# Designing a minibinder against a UTRA domain-containing protein

The target is a UTRA domain-containing protein from *Streptomyces xanthochromogenes*.

Target sequence: MVRMTKTRARGGLASLLKVPLHSPLSELLCVGYEGDSPHSLIRVSVPRDLAPINLQAEVPCWGSVETALAEVRPALADTQETVAARLPTRSEAATLRISTTLAVLAITRVLTDITVRVAEAAHLDLPGDRANALFTTHRTTPGRPAQR

Starting binder: SNYPTKEEMSWVVEDATEDARIYMKRNGYKSDKPKLKFKPNEDGTLTVFVYSEKGKYLFKEIWKQPQ

This is the structural model for those sequences.
């Protein structure tokens, strides 16, 4: 279940999205499960004009949200992710069913489209005892064309 | 929490009215004058029910305090 809410940008979120203070946003909240066990808390913030066209307050699955977003926005060009460790808030711990002493892998993801506009900002909280981030760096030999 | 303040309610009304007008245009309504009803929720969010000028229920939105 994905919960959709409406809000306006403040503070850090306005900065991440590179929008003026109080710009209208749609927020999408999803708790990811493996079986009955929550394993991720995902909050996606999208400028109003790039939000899903579907005005329903609840969406049955994340795939439907991704499809709706793809239909209304320019192609994505860049993804920037910041990964941090921190303790969860009491609310986050309750949602994820974890101890408040268990660190979470906190990922901030910023998507930029081909027009150089920030299309969305996402905050992911992953319990630190069951999530890994894998980084692969591909090195290009000097004087040869890069392959993608 | 004090959500929504008077200023925040004006933002909700402005934005929900615009959303309603887009919906009504896309769905063939001739009027652009929606009617709104508000319900504060226990979790501090605000539900906005959107109706046509004639009072037909169209859709709802959930609004939360700016962060």
């Amino acid at each position: 279940m994905v919960r959709m809410t409406k809000t306006r940008a403040r503070g850090g979120l306005a900065s991440l999205l590179k929008v003026p203070l109080h710009s209208p946003l749609s927020e999408l909240l999803c708790v990811g499960y493996e079986g009955d066990s929550p394993h991720s808390l995902i909050r996606v913030s999208v400028p109003r004009d790039l939000a899903p066209i579907n005005l329903q307050a609840e969406v049955p699955c994340w795939g439907s949200v991704e499809t709706a977003l793809a239909e209304v926005r320019p192609a994505l060009a860049d993804t920037q992710e910041t990964v941090a460790a921190r303790l969860p808030t009491r609310s986050e711990a309750a949602t994820l069913r974890i101890s408040t002493t268990l660190a979470v892998l906190a990922i901030t993801r910023v998507l930029t489209d081909i027009t150089v506009r920030v299309a969305e900002a996402a905050h992911l909280d992953l319990p630190g005892d069951r999530a890994n981030a894998l980084f692969t760096t591909h090195r290009t030999t000097p004087g040869r064309p890069a392959q993608r | 929490s004090n959500y929504p303040t008077k200023e925040e309610m004006s933002w909700v009304v402005e934005d929900a009215t615009e959303d309603a007008r887009i919906y009504m245009k896309r769905n063939g309504y001739k009027s652009d004058k929606p009617k709104l009803k508000f319900k504060p929720n226990e979790d501090g969010t605000l539900t906005v029910f959107v109706y046509s000028e004639k009072g037909k229920y169209l859709f709802k939105e959930i609004w939360k305090q700016p962060q």

No experimental data stand behind these structures or binding outcomes; all are computed predictions.

## 1. Position 11

In which direction does W to Q at position 11 push predicted binding? Downward. The binder's W11, in helix 1, rests against target R8 and H22. Glutamine hydrogen-bonds to R8 but gives up that packing, and binder E14 loses its salt bridge to R8. The broad ring seems worth more than the new bond.

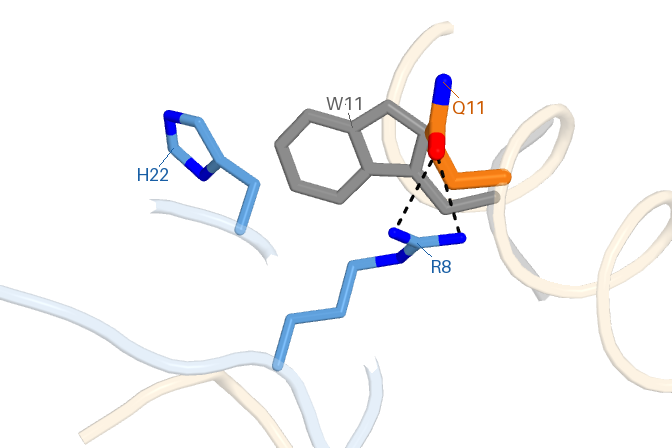
W to Q at position 11 beside target R8 and H22, with the old side chain gray, the new one orange and target residues blue. Each close-up shows one of several predicted models, with close polar atoms joined by dashes; the text counts only contacts that most of the models share.

## 2. Position 60

Does K to F at position 60 make a better binder? No, a poorer one is predicted. The binder's K60, in strand 3, only grazes target A57, whereas phenylalanine settles against it. The added contact does not explain the decline.

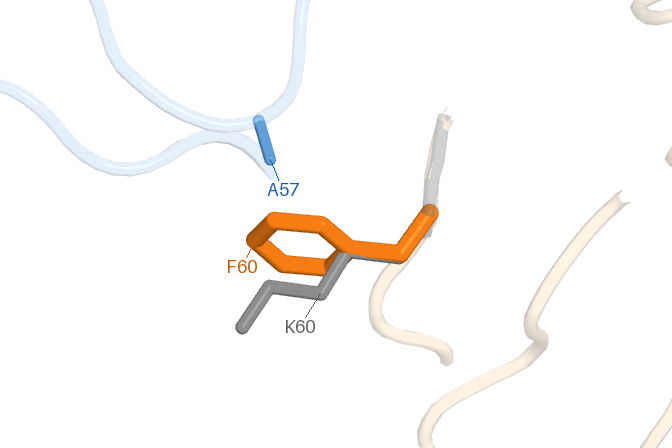
K to F at position 60 near target A57, with the old binder laid onto the new pose.

## 3. Positions 23 and 62

Are Y to H at position 23 and I to V at position 62 bad news for predicted binding? Neither good nor bad, and the starting design stays. Binder position 23, in helix 1, makes no lasting target contact with either residue. In strand 3, the shorter valine loses target A57 but keeps the packing on T5 and the backbone hydrogen bond to K6, which may matter more.

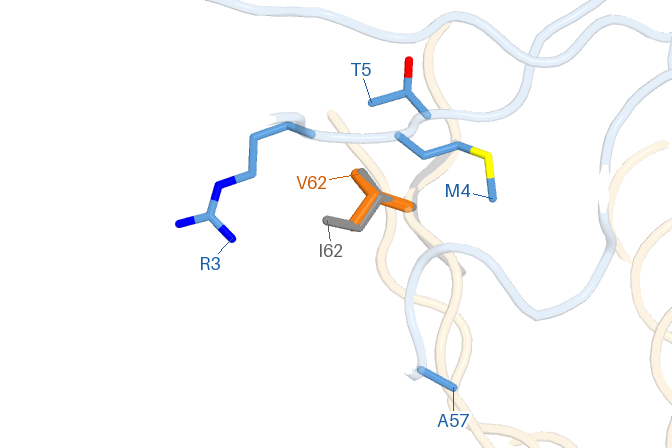
I to V at position 62 with target R3, M4, T5 and A57.

## 4. Position 61

Is E to L at position 61 an upgrade? Yes, a predicted upgrade, and this mutant becomes the best design so far. Both residues lie against target K6 from strand 3, while binder K64 loses its packing on T5. The glutamate makes no salt bridge with K6, so leucine may simply be a better neighbor for the lysine's hydrocarbon stem.

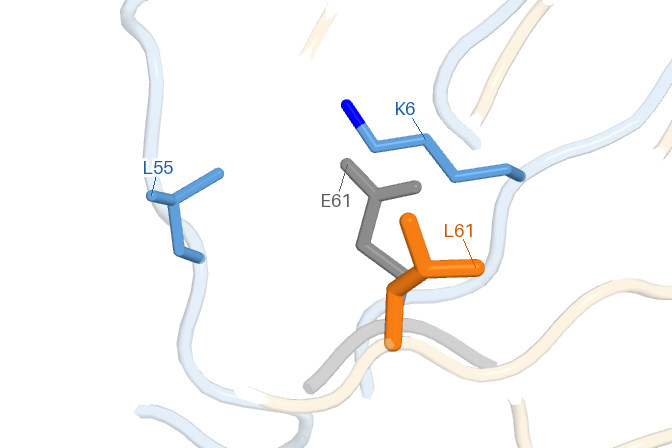
E to L at position 61 with target K6 and L55.

## 5. Positions 19 and 67

How does a mutant with D to S at position 19 and Q to M at position 67 fare? Far worse, by prediction. In the best design so far, D19 of helix 1 forms a salt bridge with target K6. Serine only brushes K6, N54 and Q56, and binder E18 comes off target R48. At the binder's tail, methionine adds only glancing contacts. The lost charge is a likely cause, though the mutations are not separated.

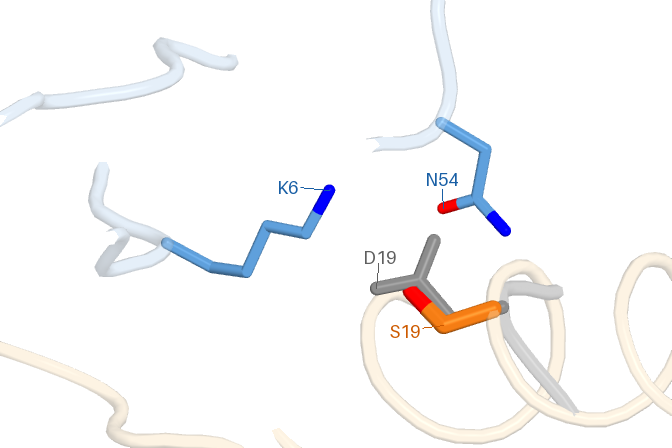
D to S at position 19 near target K6 and N54, with the old binder laid onto the new pose.

## 6. Positions 19 and 65

Do D to I at position 19 and Q to I at position 65 improve binding? No, a large regression is predicted. I19 lies against target K6 but cannot pair with its charge, and binder E18 again leaves R48. Position 65, in the tail, only skims target T7 before and after. Hydrophobic contact seems a poor substitute for the salt bridge.

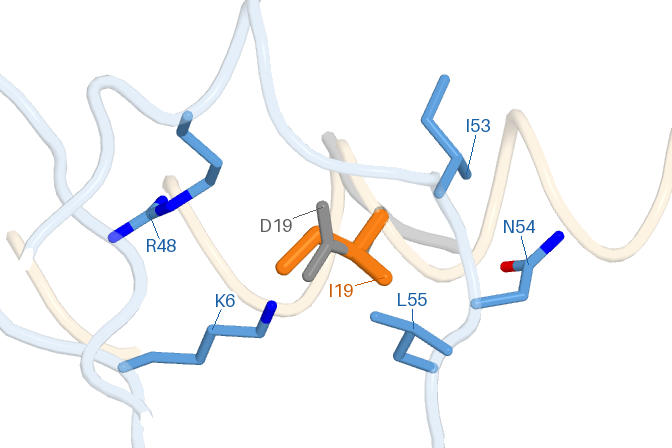
D to I at position 19 with target K6, R48, I53, N54 and L55.

## 7. Positions 64 and 66

Which way do K to S at position 64 and P to A at position 66 move predicted binding? Downward. In strand 3, S64 keeps the backbone hydrogen bonds to target K6 and T7 and adds a bond to T5. It escapes the lysine's closeness to positively charged R43, but forfeits the packing and salt bridge with E27. In the tail, A66 keeps target R10 and gains a backbone bond to T7, but loses R8. Either loss could contribute.

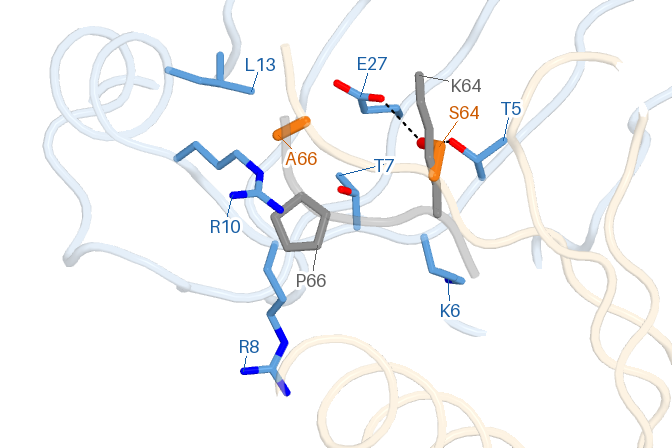
K to S at position 64 and P to A at position 66 with target T5 to R8, R10, L13 and E27.

## 8. Positions 14 and 67

Do E to L at position 14 and Q to Y at position 67 give a better binder? No, a much poorer one is expected. Leucine in helix 1 gives up the salt bridge to target R8, and binder I22 slips off target I53. Y67 lies against target L13 and E27 and hydrogen-bonds to E27, while binder Q65 gains a backbone bond to T7. These gains apparently cannot offset the losses.

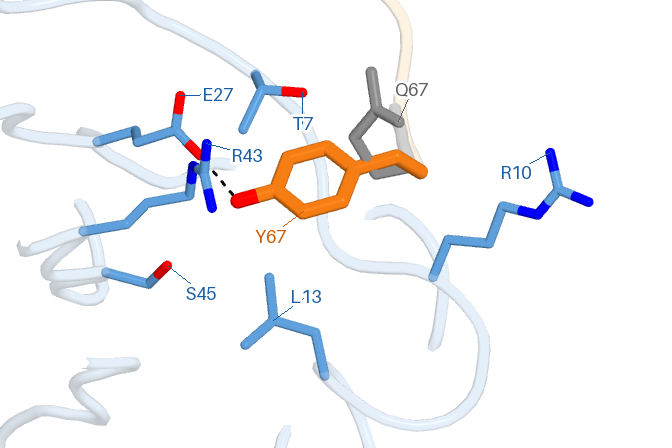
Q to Y at position 67 with target T7, R10, L13, E27, R43 and S45.

## 9. Position 22

Is I to Y at position 22 bad news? It is predicted to be neither good nor bad, so I22 stays. From helix 1, isoleucine touches target I53, and tyrosine reaches P52 as well. This loop seems to accept a larger side chain without rewarding it.

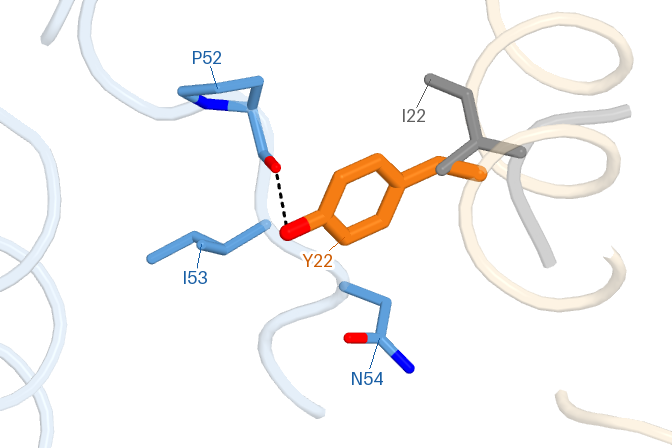
I to Y at position 22 with target P52, I53 and N54.

## 10. Position 66

Is P to A at position 66, on its own, an upgrade? No, a steep predicted downgrade. Proline nestles against target R8 and R10, whereas alanine keeps only R10, although binder K60 gains contact with A57. The proline ring probably supplies packing and stiffens the tail. Why the same mutation costs less alongside S64 is unclear.

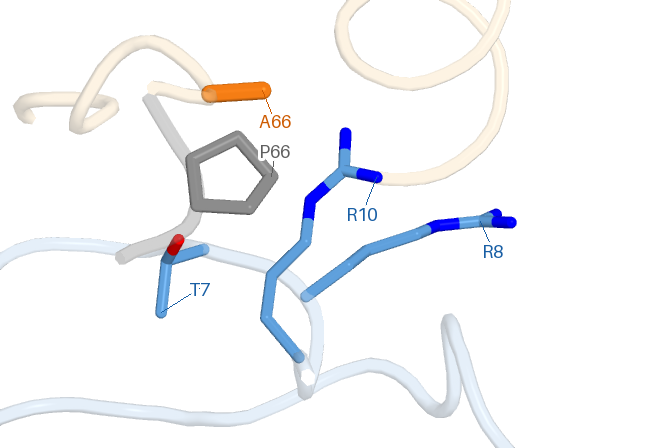
P to A at position 66 with target T7, R8 and R10.

## 11. Position 66

How does P to E at position 66 fare? Worse, in the prediction. Glutamate also keeps target R10 and loses R8, and it brings a negative charge close to target E27. Binder E8 gains a salt bridge to R10, while I22 leaves I53. Nearby arginines are apparently not enough to make an acid suit this spot.

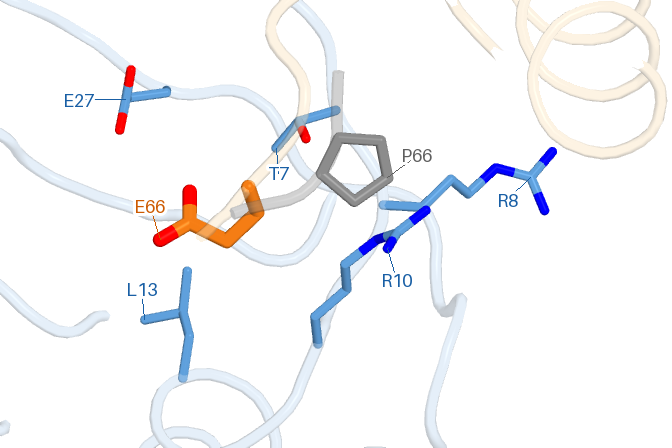
P to E at position 66 with target T7, R8, R10, L13 and E27.

## 12. Positions 15 and 60

Are D to E at position 15 and K to P at position 60 an improvement? No, a predicted regression. E15, in helix 1, preserves the salt bridges to target R8 and R48, and P60 just brushes Q56, yet binder E18 and I22 come off R48 and I53. The longer acid may shift the helix, or proline, lacking a backbone NH, may disturb strand 3.

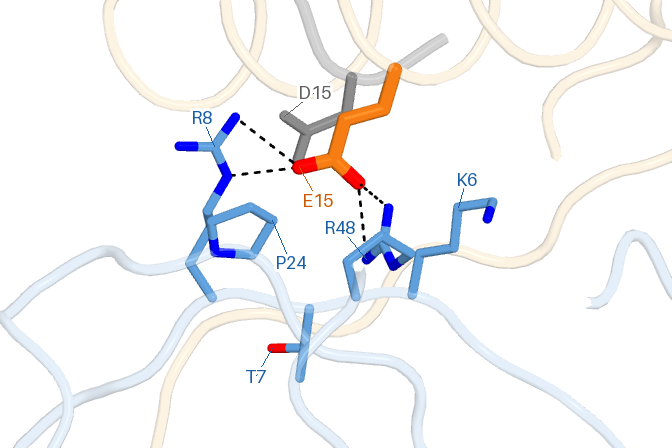
D to E at position 15 with target K6, T7, R8, P24 and R48.

## 13. Position 62

In which direction does I to E at position 62 push predicted binding? It stays about level, and I62 is retained. Glutamate keeps the packing on target T5 and the backbone bond to K6 and adds a salt bridge to R3, while binder I22 loses I53. As with valine, the preserved contacts may count for more than the choice of side chain.

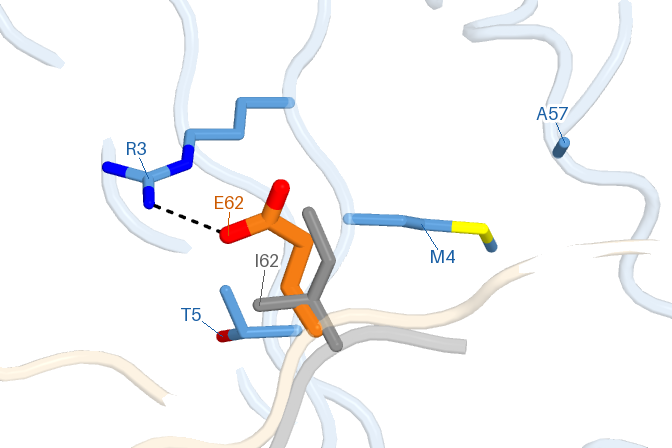
I to E at position 62 with target R3, M4, T5 and A57.

## 14. Positions 14 and 19

Do E to W at position 14 and D to Y at position 19 make a better binder? No, a far poorer one is predicted. Bulky rings replace the acids that pair with target R8 and K6. The mutant has no reliable modelled placement, so its contacts cannot be read, but lost charge pairing is a plausible cause.

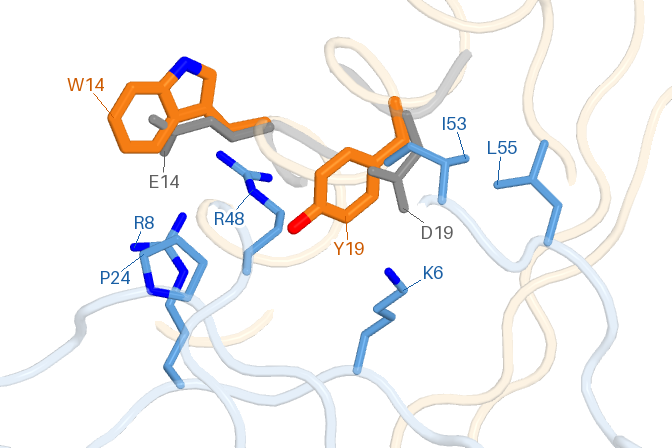
D to Y at position 19 and E to W at position 14, laid onto the earlier design's pose near target K6, R8 and R48.

## 15. Position 19

Is D to G at position 19 bad news? Yes, very bad news for predicted binding, and the pose is again uncertain. Glycine removes the partner of target K6 and may also loosen helix 1. This lone mutation shows that position 19 matters in itself, and lost charge is common to all the replacements tried here.

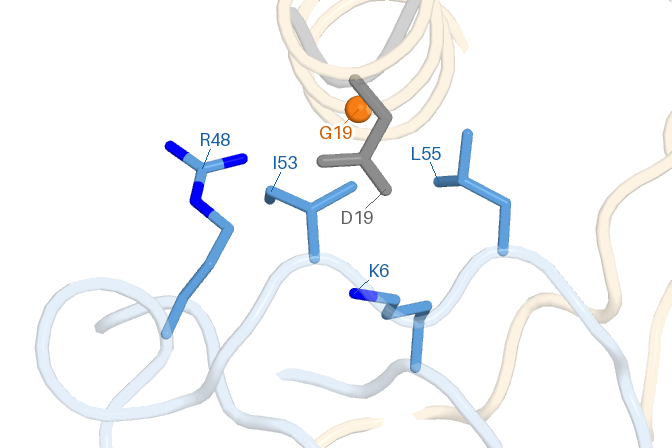
D to G at position 19, laid onto the earlier design's pose near target K6, R48, I53 and L55.

## 16. Positions 59 and 63

Is F to W at position 59 with W to Q at position 63 an upgrade? No, a severe predicted downgrade, with no trustworthy pose. In strand 3, W63 lies against target K6, while F59 has no regular target contact. Removing the ring beside K6 may hurt, or the larger W59 may strain the binder's fold.

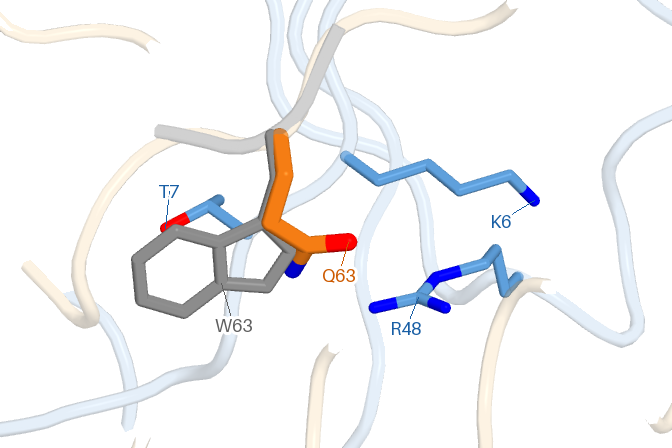
W to Q at position 63 with target K6, T7 and R48.

## 17. Positions 60 and 63

How do K to H at position 60 and W to H at position 63 fare together? Better, by prediction, and both join L61 in the best design so far. H63 keeps a ring against target K6, and H60 lightly touches Q56 and A57. The binder's tail gains backbone hydrogen bonds, from Q65 to target T7 and from Q67 to R8. The smaller ring may let the chains lie closer, but neither mutation can be credited alone.

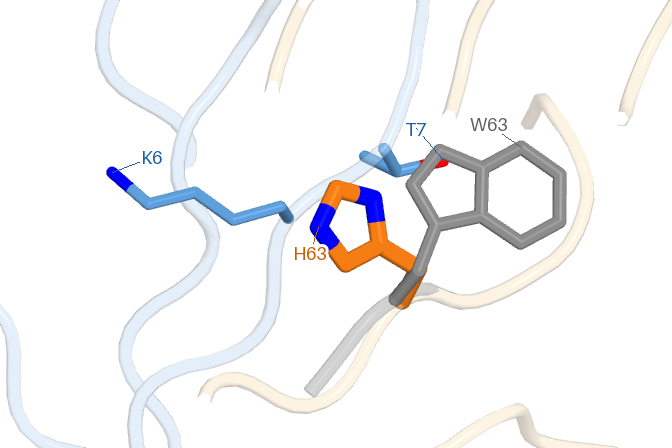
W to H at position 63 with target K6 and T7.

## 18. Positions 43 and 62

Do D to N at position 43 and I to W at position 62 improve binding? No, a large regression is expected. Neutral N43, in a binder loop, loses the salt bridge to target R3. W62 keeps the isoleucine's contacts and reaches R3 too. Binder D15 gains contacts with target K6 and R48, and K64 with T5, but E18 and D19 lose R48. The missing charge, the added bulk or both could be responsible.

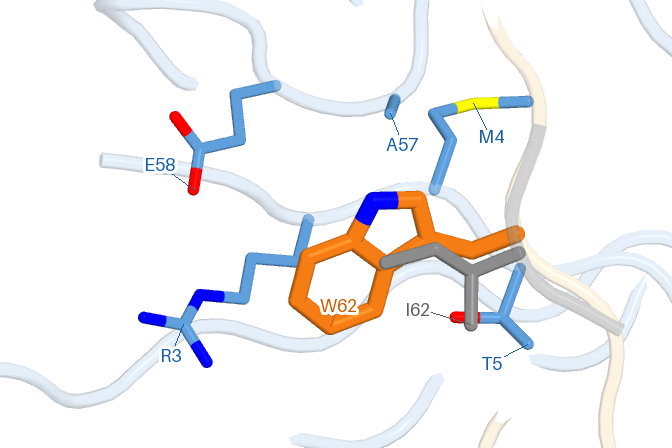
I to W at position 62 with target R3, M4, T5, A57 and E58.

## The final design

The best design overall is mutant 17, carrying K to H at position 60, E to L at position 61 and W to H at position 63. It is predicted to bind far better than the start, with a confidently modelled interface.

Final binder: SNYPTKEEMSWVVEDATEDARIYMKRNGYKSDKPKLKFKPNEDGTLTVFVYSEKGKYLFHLIHKQPQ

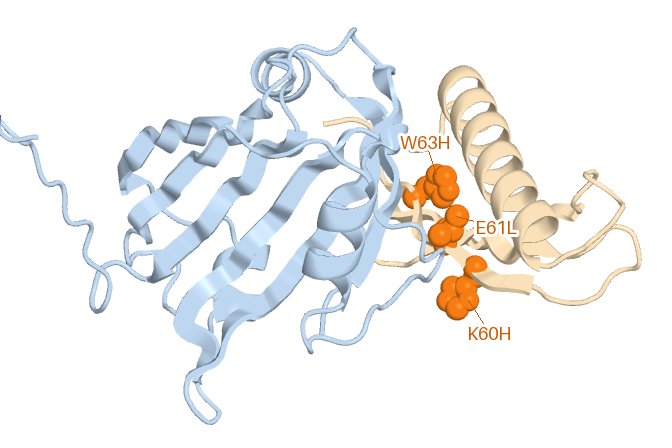
The final complex, with the target pale blue, the binder pale orange and the side chains that differ from the start as orange spheres.

## What this target wants

The predictions favor acids facing the target's basic residues. Binder E14 and D15 pair with target R8, D19 with K6 and R48, and D43 with R3. The evidence is strongest for D19, since the others change only in double mutants.

They also favor backbone hydrogen bonds from binder positions 62, 64, 65 and 67 to the target strand from K6 to R8. Around these bonds, the preferred side chains are leucine at 61 and a ring at 63 against target K6, lysine at 64 for E27, proline at 66 against R8 and R10, and tryptophan at 11 against R8 and H22. Histidine at 63 is supported only together with histidine at 60.

Position 22 tolerates tyrosine, and position 62 valine or glutamate. The predictions argue against neutralizing the interface acids, replacing P66, trading W11 for glutamine or putting phenylalanine at 60. Extra contacts alone are no assurance of better predicted binding.